# Editing a nanobody against a Moraxella GPW/gp25 family protein

The target is a GPW/gp25 family protein from Moraxella.

Target sequence: MISRHDGQVMSHIDQIRQSITDILTTPVGSRVMRRDYGSLLPELIDRPIDDVLILQAYSAIYTALLRWENRVIIEAISIGQVKQGILEVRLYAHLAEFGVDGVLDVGVALS

Starting nanobody sequence: QVQLVESGGGLVQPGRSLRLSCAASGYTVSLYETAWYRQAPGKQRELVASIFAIGPPLYADSVKGRFTISRDNGKNTVYLQMNSLKPEDTAVYYCNVDNSDYWGQGTQVTVSS

Predicted complex (target, then binder):
């Protein structure tokens, strides 16, 4: 698949990473044609970073990906340190269509 | 501030066991990935095992079935139980949180007859 921004042929794994990034950064209710698309993750903004926020982030990530990204089977989620309003998410996933396990890193702005 | 203190290394004969401890402060071990890495002389640091908030532990193929990662949330400590040790397990072992730049001095494990 060719990315519109740079015209390069993107790998299937890069397409999945872009899809995951779009899902996690799209507030639920923000798409006109698909109001339930996205995640609750953007709604966790402006709160102090504490254990409760991190627990809520895990729930938001898992439920959104389970619903909207069927090409991966999530085996584990790692959340990194939140820096400057960016939540680093590492996904350990099985990519069944391609027969491989993979690690996918996604940065999510929580502004 | 995040602090990680590794302990439990030593010199042991092949086939014996050791338990490594990673005492953590400044983060909650139940909510963040904690991992054990090892580095043998002249080699790159390699992942040995990870424990996650969500999901089963992950192990390098070379240690599956022999090593077990676990945690005690009350002590905020992560462990690596190393059974059936082999000479190729000889290395300095480090714990690390969420793939951060926080590295301690490590603990030496030497497996030699």

Nothing here is measured: all structures and outcomes are computed predictions.

## Round 1: p.Leu31Arg + p.Glu33Ser + p.Asn99Gln

Problem: Do these edits leave the starting binder's predicted affinity intact?

Solution: No, it drops sharply, and no reliable pose emerges. Originally, binder Leu31 packs against target Asp51 and Leu55, binder Glu33 hydrogen-bonds to target Ser78 and Tyr92, and binder Asn99 to target Arg90. Any of the edits could be responsible. The start remains the running best.

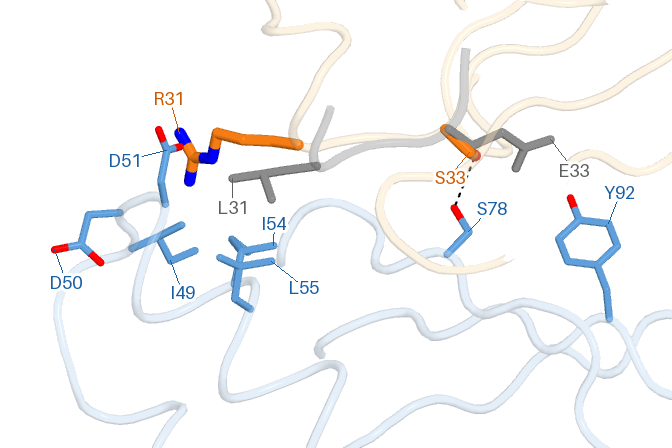
Edits p.Leu31Arg + p.Glu33Ser, with old side chains gray, new ones orange, and target residues including Asp51, Leu55 and Ser78 blue. Throughout, dashed lines are the polar contacts of just the one model drawn; the discussion ignores those that don't recur across predictions.

## Round 2: p.Pro56Arg + p.Asp98Asn

Problem: Is this pair tolerated without loss of predicted affinity?

Solution: Yes, and it improves greatly. In the binder's CDR2, Pro56 only grazes target Glu75, whereas the long, positive arginine forms a salt bridge with it and packs against target Ala76 and Tyr92. In CDR3, binder Asn98 keeps the packing on target Gly80 and adds hydrogen bonds to target Ile79 and Gln81. The pose shifts, pairing binder Glu33 with target Arg90 and binder Tyr32 with target Asp51. Both edits carry forward.

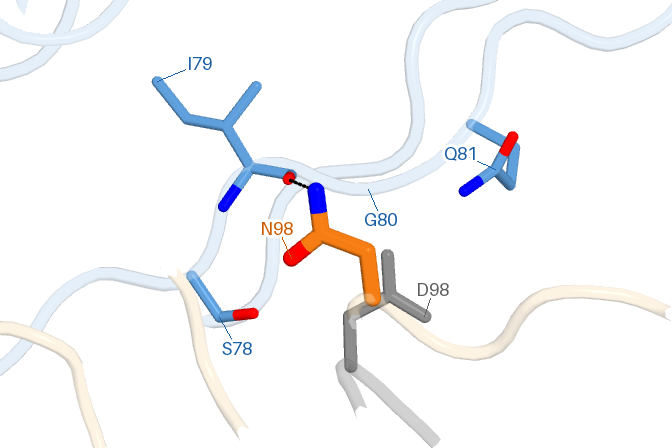
Edit p.Asp98Asn beside target Ile79, Gly80 and Gln81.

## Round 3: p.Arg56Ala

Problem: What is the predicted binding consequence of p.Arg56Ala?

Solution: Greatly reduced binding. Alanine makes a backbone hydrogen bond with target Glu75 but gives up the salt bridge and the packing on target Ala76 and Tyr92. This single edit suggests that the arginine side chain supplies much of the previous gain.

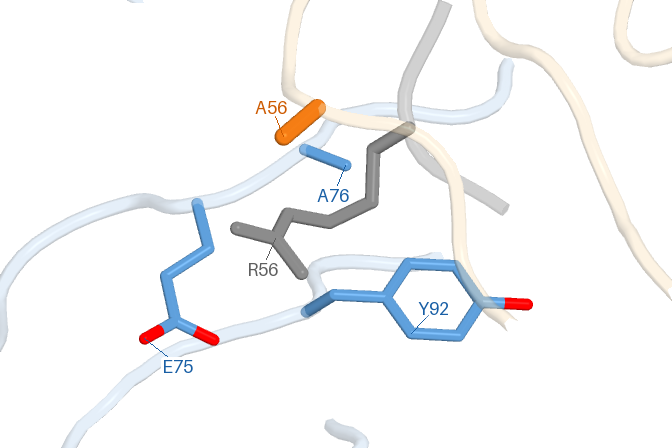
Edit p.Arg56Ala beside target Glu75, Ala76 and Tyr92.

## Round 4: p.Tyr32Asp

Problem: Might p.Tyr32Asp make this a weaker binder?

Solution: Yes, it is predicted to be far weaker, with no dependable pose. Binder Tyr32 hydrogen-bonds to target Asp51 and rests on target Ile54. Aspartate removes the ring and probably brings two negative charges together.

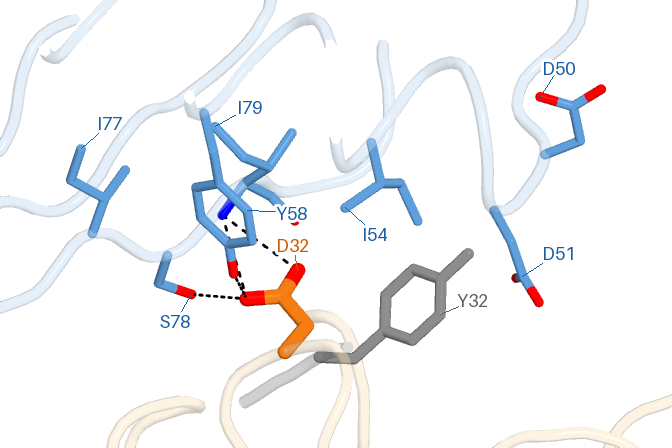
Edit p.Tyr32Asp near target Asp50, Asp51 and Ile54.

## Round 5: p.Phe52His + p.Arg56Tyr + p.Asp101Thr

Problem: Does this set raise, lower or preserve predicted binding?

Solution: It lowers it greatly, leaving the pose uncertain. Binder Phe52 covers target Ala76, Ile77, Ser78 and Tyr92, a patch that may not suit the more polar histidine. The charge of binder Arg56 also goes, while binder Asp101 has little contact to lose.

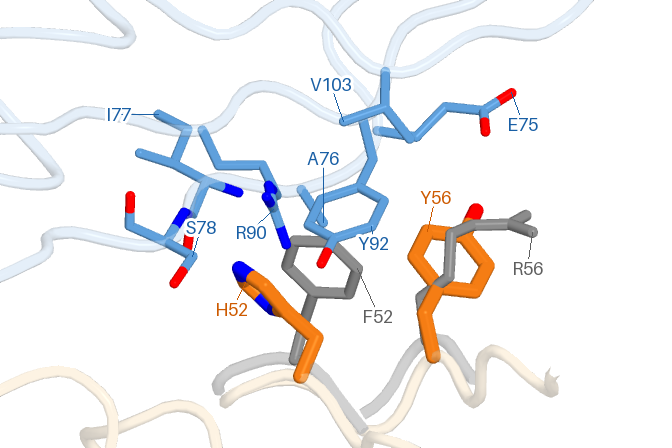
Edits p.Phe52His + p.Arg56Tyr near target Glu75, Ala76 and Tyr92.

## Round 6: p.Leu31Met + p.Tyr32Ser

Problem: Do these edits leave modelled affinity intact?

Solution: No, it falls steeply, and the binder cannot be placed with confidence. Binder Leu31 and Tyr32 together cover target Asp51, Ile54 and Leu55. Serine is probably too short to replace tyrosine there, though methionine may contribute.

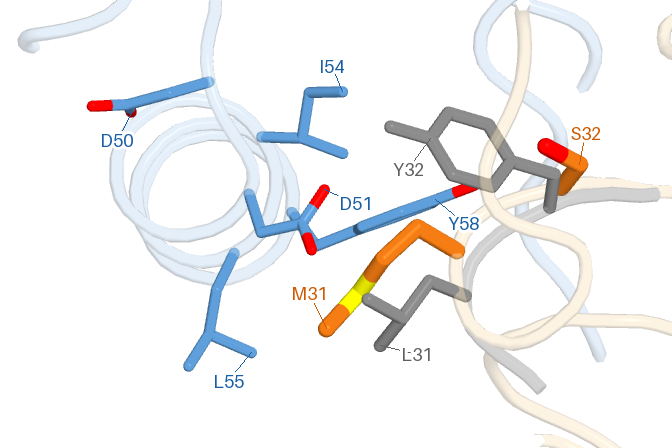
Edits p.Leu31Met + p.Tyr32Ser near target Asp51, Ile54 and Leu55.

## Round 7: p.Asn99Thr

Problem: Is p.Asn99Thr tolerated without loss of affinity?

Solution: Yes, predicted affinity is about unchanged. Both small polar residues only brush target Gln81 and Glu88, so little seems at stake. The running best keeps Asn99.

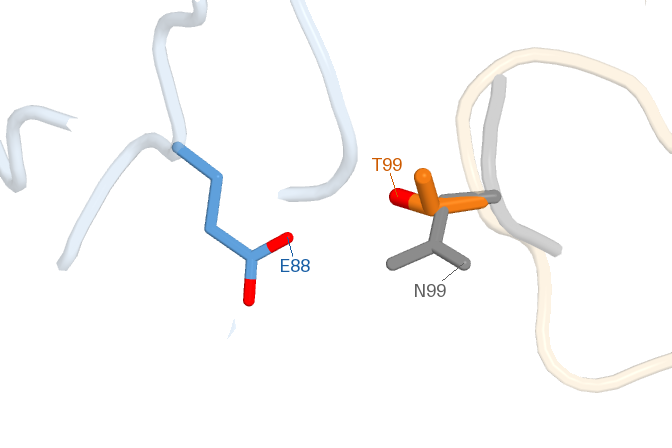
Edit p.Asn99Thr near target Glu88.

## Round 8: p.Ile54Phe + p.Arg56Lys

Problem: What does this pair mean for predicted binding?

Solution: Reduced binding. Binder Phe54 extends its packing from target Ala76 to Tyr62 and Ile77, but binder Lys56 hardly reaches target Glu75. The pose moves, and binder Glu33 loses its salt bridge to target Arg90. Either lysine cannot stand in for arginine, the larger ring displaces the loop, or perhaps both.

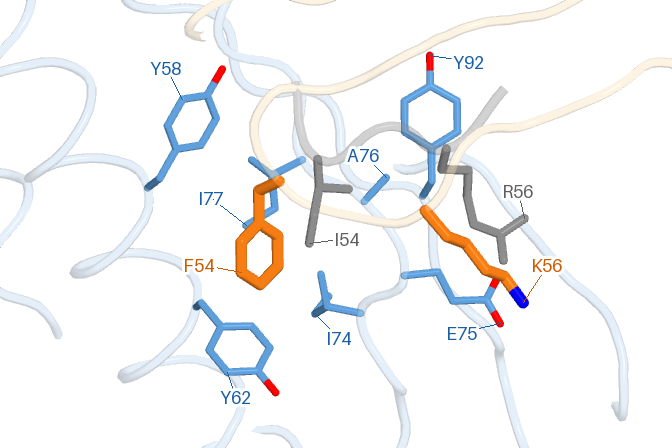
Edits p.Ile54Phe + p.Arg56Lys near target Tyr62, Glu75 and Ile77.

## Round 9: p.Ala53Trp + p.Arg56Val

Problem: Could you tell me whether these edits weaken the binder?

Solution: Yes, predicted binding is much weaker. Binder Trp53 keeps contact with target Tyr58 and adds a hydrogen bond to the target Ile77 backbone. Binder Val56 retains only target Tyr92, and the lost salt bridge plausibly outweighs the new bond.

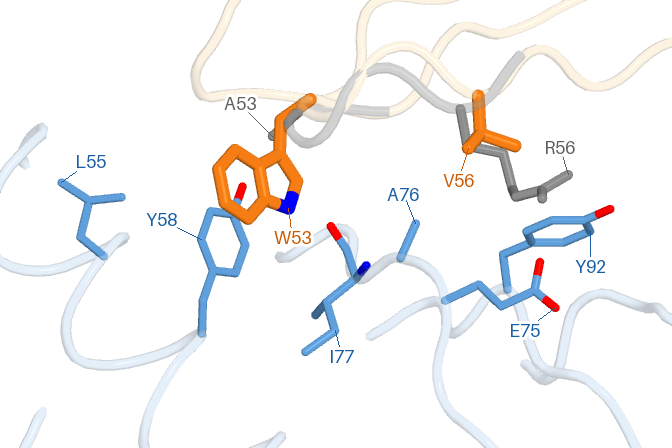
Edits p.Ala53Trp + p.Arg56Val near target Tyr58, Glu75 and Tyr92.

## Round 10: p.Phe52Met

Problem: Does p.Phe52Met raise, lower or preserve computed binding?

Solution: It lowers it sharply, and no trustworthy pose remains. Methionine is hydrophobic but flexible, so the target strand surface around Ala76 and Tyr92 appears to need the flat phenyl ring.

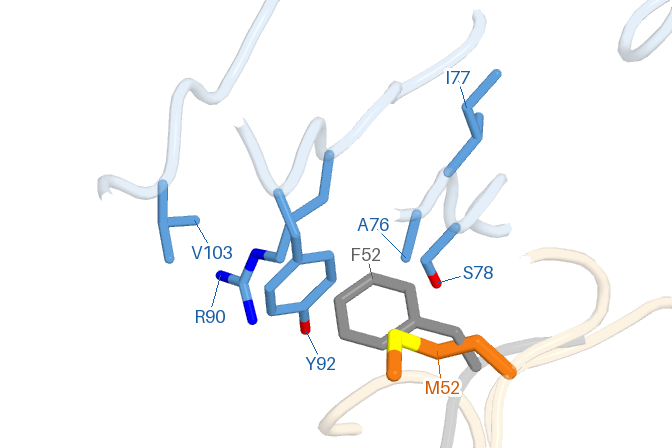
Edit p.Phe52Met beside target Ala76, Ile77, Ser78 and Tyr92.

## Round 11: p.Ile54Val

Problem: Does p.Ile54Val leave predicted affinity intact?

Solution: It actually increases it. Valine, one carbon smaller, sits on target Ala76 as isoleucine does, while binder Arg56 stops packing on that residue. The contacts do not explain the gain. Val54 joins the running best.

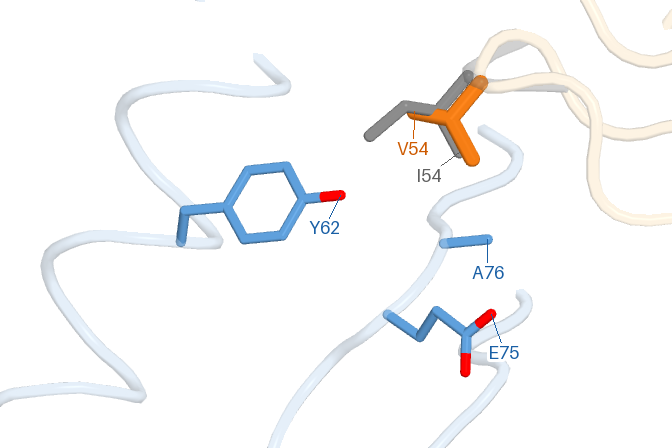
Edit p.Ile54Val near target Tyr62, Glu75 and Ala76.

## Round 12: p.Val54Ile + p.Arg56Thr

Problem: Is this pair tolerated without loss of affinity?

Solution: No, predicted affinity falls. Binder Ile54 still touches target Ala76 but undoes the previous edit. Short, neutral binder Thr56 keeps target Tyr92 and loses target Glu75. Both edits probably cost something.

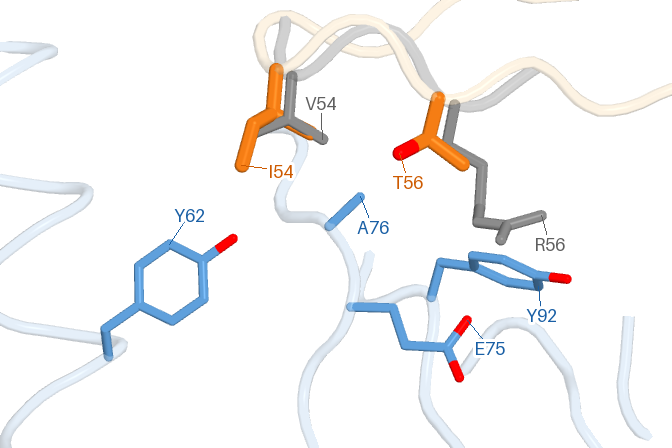
Edits p.Val54Ile + p.Arg56Thr near target Glu75, Ala76 and Tyr92.

## Round 13: p.Ser100Tyr

Problem: What is the expected binding consequence of p.Ser100Tyr?

Solution: Reduced binding. Tyrosine packs against target Gln81, which serine only skims, but binder Tyr32, Asn98 and Asn99 each lose a hydrogen bond, to target Asp51, Gln81 and Glu88 respectively. The added bulk may unsettle CDR3 in this setting.

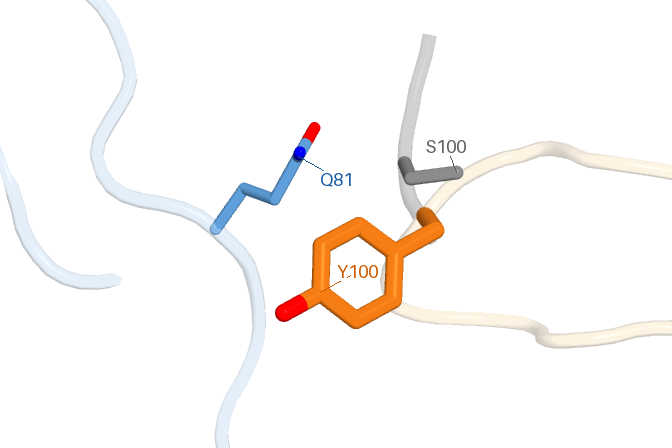
Edit p.Ser100Tyr beside target Gln81.

## Round 14: p.Arg56Trp + p.Leu58Val + p.Asn99Arg

Problem: Might these edits make a weaker binder?

Solution: Yes, it is predicted to be weaker. Binder Trp56 packs against target Glu75 without a salt bridge, and the shorter binder Val58 loses target Val103. Binder Arg99 gains hydrogen bonds to target Ser78 and a salt bridge to target Glu88, but nearby target Arg90 may repel it.

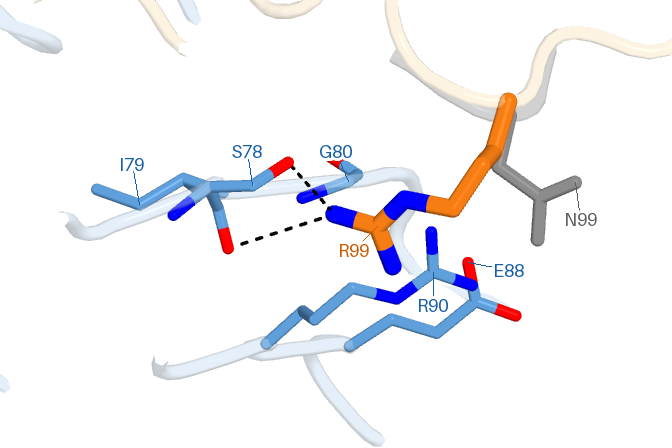
Edit p.Asn99Arg near target Ser78, Glu88 and Arg90.

## Round 15: p.Ser30Arg + p.Tyr32Phe + p.Ala53Tyr

Problem: Does this set raise, lower or preserve predicted binding?

Solution: It lowers it greatly. Binder Phe32 packs against target Ile49 and Ile54 but, lacking the hydroxyl, loses the hydrogen bonds to target Asp50 and Asp51. Binder Tyr53 reaches target Leu55 as well as Tyr58, and binder position 30 makes no lasting contact either way. The missing hydroxyl is a plausible cause, though not isolated.

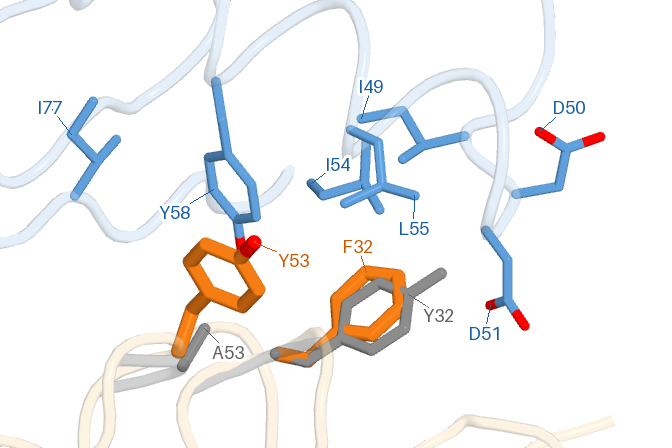
Edits p.Tyr32Phe + p.Ala53Tyr near target Asp51, Ile54 and Tyr58.

## Round 16: p.Ala53Ser + p.Asn99Thr + p.Ser100Tyr

Problem: Do these edits leave modelled affinity intact?

Solution: They actually increase it. Binder Thr99 trades a hydrogen bond to target Glu88 for packing on target Ile49 and hydrogen bonds to the target's Ile79 backbone and Gln81. Binder Tyr100 bonds to the target Ile49 backbone, while binder Ser53 eases off target Tyr58. Neither CDR3 edit helps alone, so they may cooperate or depend on binder Ser53. All three carry forward.

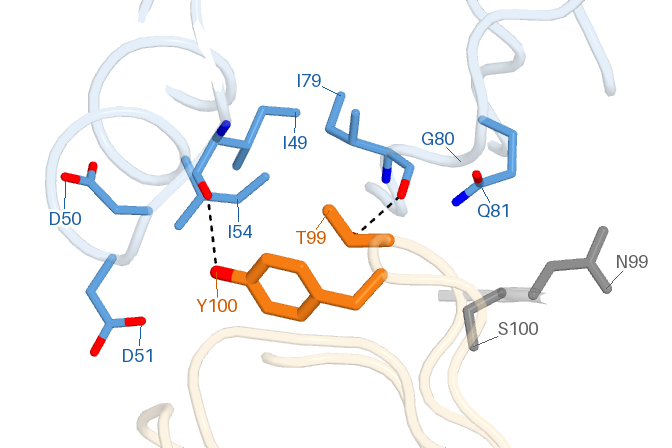
Edits p.Asn99Thr + p.Ser100Tyr near target Ile49, Ile79 and Gln81, with the old binder laid onto the new pose.

## Round 17: p.Thr28Ser + p.Ser50Gly

Problem: Is this pair tolerated without loss of affinity?

Solution: Yes, predicted affinity stays about level. Binder position 28 loses its hydrogen bonds to target Asp51, and position 50 its faint contact with target Arg90, suggesting these are dispensable. Neither edit is kept.

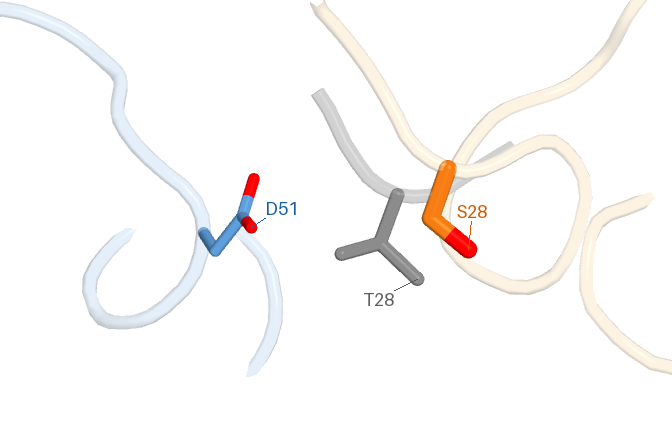
Edit p.Thr28Ser beside target Asp51.

## Round 18: p.Tyr27Lys + p.Tyr100Ile

Problem: What does this pair mean for predicted binding?

Solution: Essentially unaltered binding. Binder Ile100 loses tyrosine's hydrogen bond to the target Ile49 backbone, and binder Thr99 loses its backbone hydrogen bonds. Binder Lys27, replacing a tyrosine that grazes target Asp51, now bonds to the target Ile49 backbone, perhaps compensating. The running best stands.

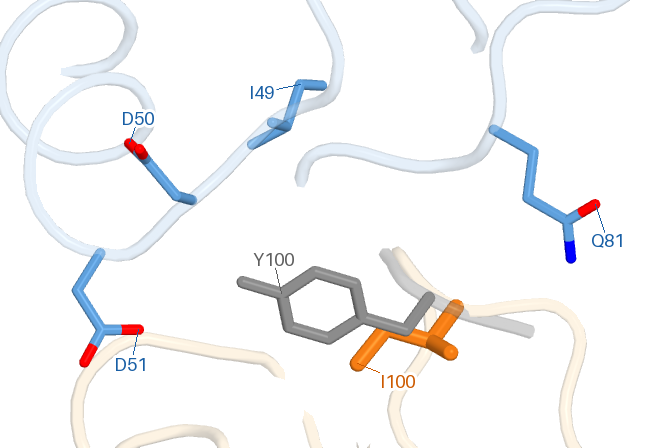
Edit p.Tyr100Ile near target Ile49 and Gln81.

## Round 19: p.Ser50Gln + p.Arg56Tyr + p.Asn98Thr

Problem: Could you tell me whether these edits weaken the binder?

Solution: Yes, predicted binding is weaker. Binder Tyr56 hydrogen-bonds to target Tyr92 but forfeits the salt bridge to target Glu75, and binder Thr98 loses the bond to target Ser78. Binder position 50 stays marginal, so the lost polar contacts seem the likelier cause. None of the edits is kept.

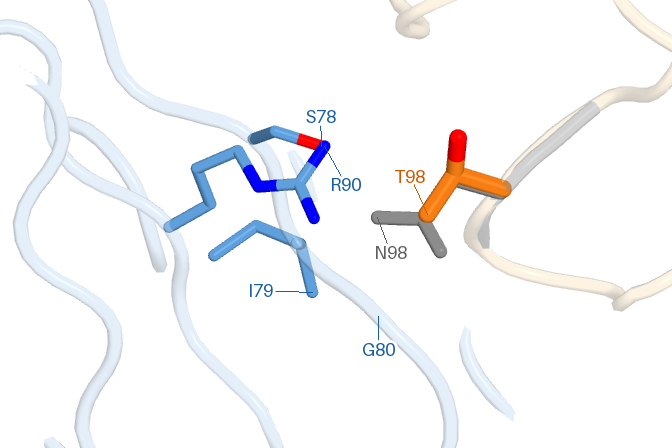
Edit p.Asn98Thr near target Ser78, Ile79 and Gly80.

## The overall best design

The round 16 design is the best, carrying p.Ala53Ser + p.Ile54Val + p.Pro56Arg + p.Asp98Asn + p.Asn99Thr + p.Ser100Tyr. It is predicted to bind far better than the start, with a confidently modelled interface.

Final sequence: QVQLVESGGGLVQPGRSLRLSCAASGYTVSLYETAWYRQAPGKQRELVASIFSVGRPLYADSVKGRFTISRDNGKNTVYLQMNSLKPEDTAVYYCNVNTYDYWGQGTQVTVSS

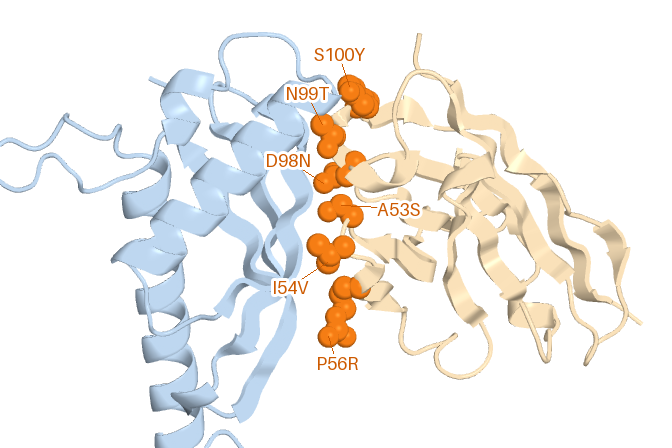
The final complex, with the target pale blue, the binder pale orange and the changed side chains as orange spheres.

## What this target wants from a binder

On the target's strands, the predictions favor binder Arg56 to pair with target Glu75, the ring of binder Phe52 over target Ala76 and Tyr92, and a compact valine at binder position 54. Binder Glu33 supplies a complementary charge for target Arg90.

At the target's helix, they favor binder Tyr32, with a ring for target Ile54 and a hydroxyl for target Asp51, alongside hydrophobic binder Leu31. In CDR3, they favor binder Asn98, Thr99 and Tyr100 together, hydrogen-bonding to target Ser78, Ile79 and Ile49, though position 100 has some latitude.

They disfavor replacing binder Arg56, Phe52 or Tyr32, even with similar residues. Large aromatics at binder positions 53 and 54 add contacts but rescue no design that gives up one of those anchors.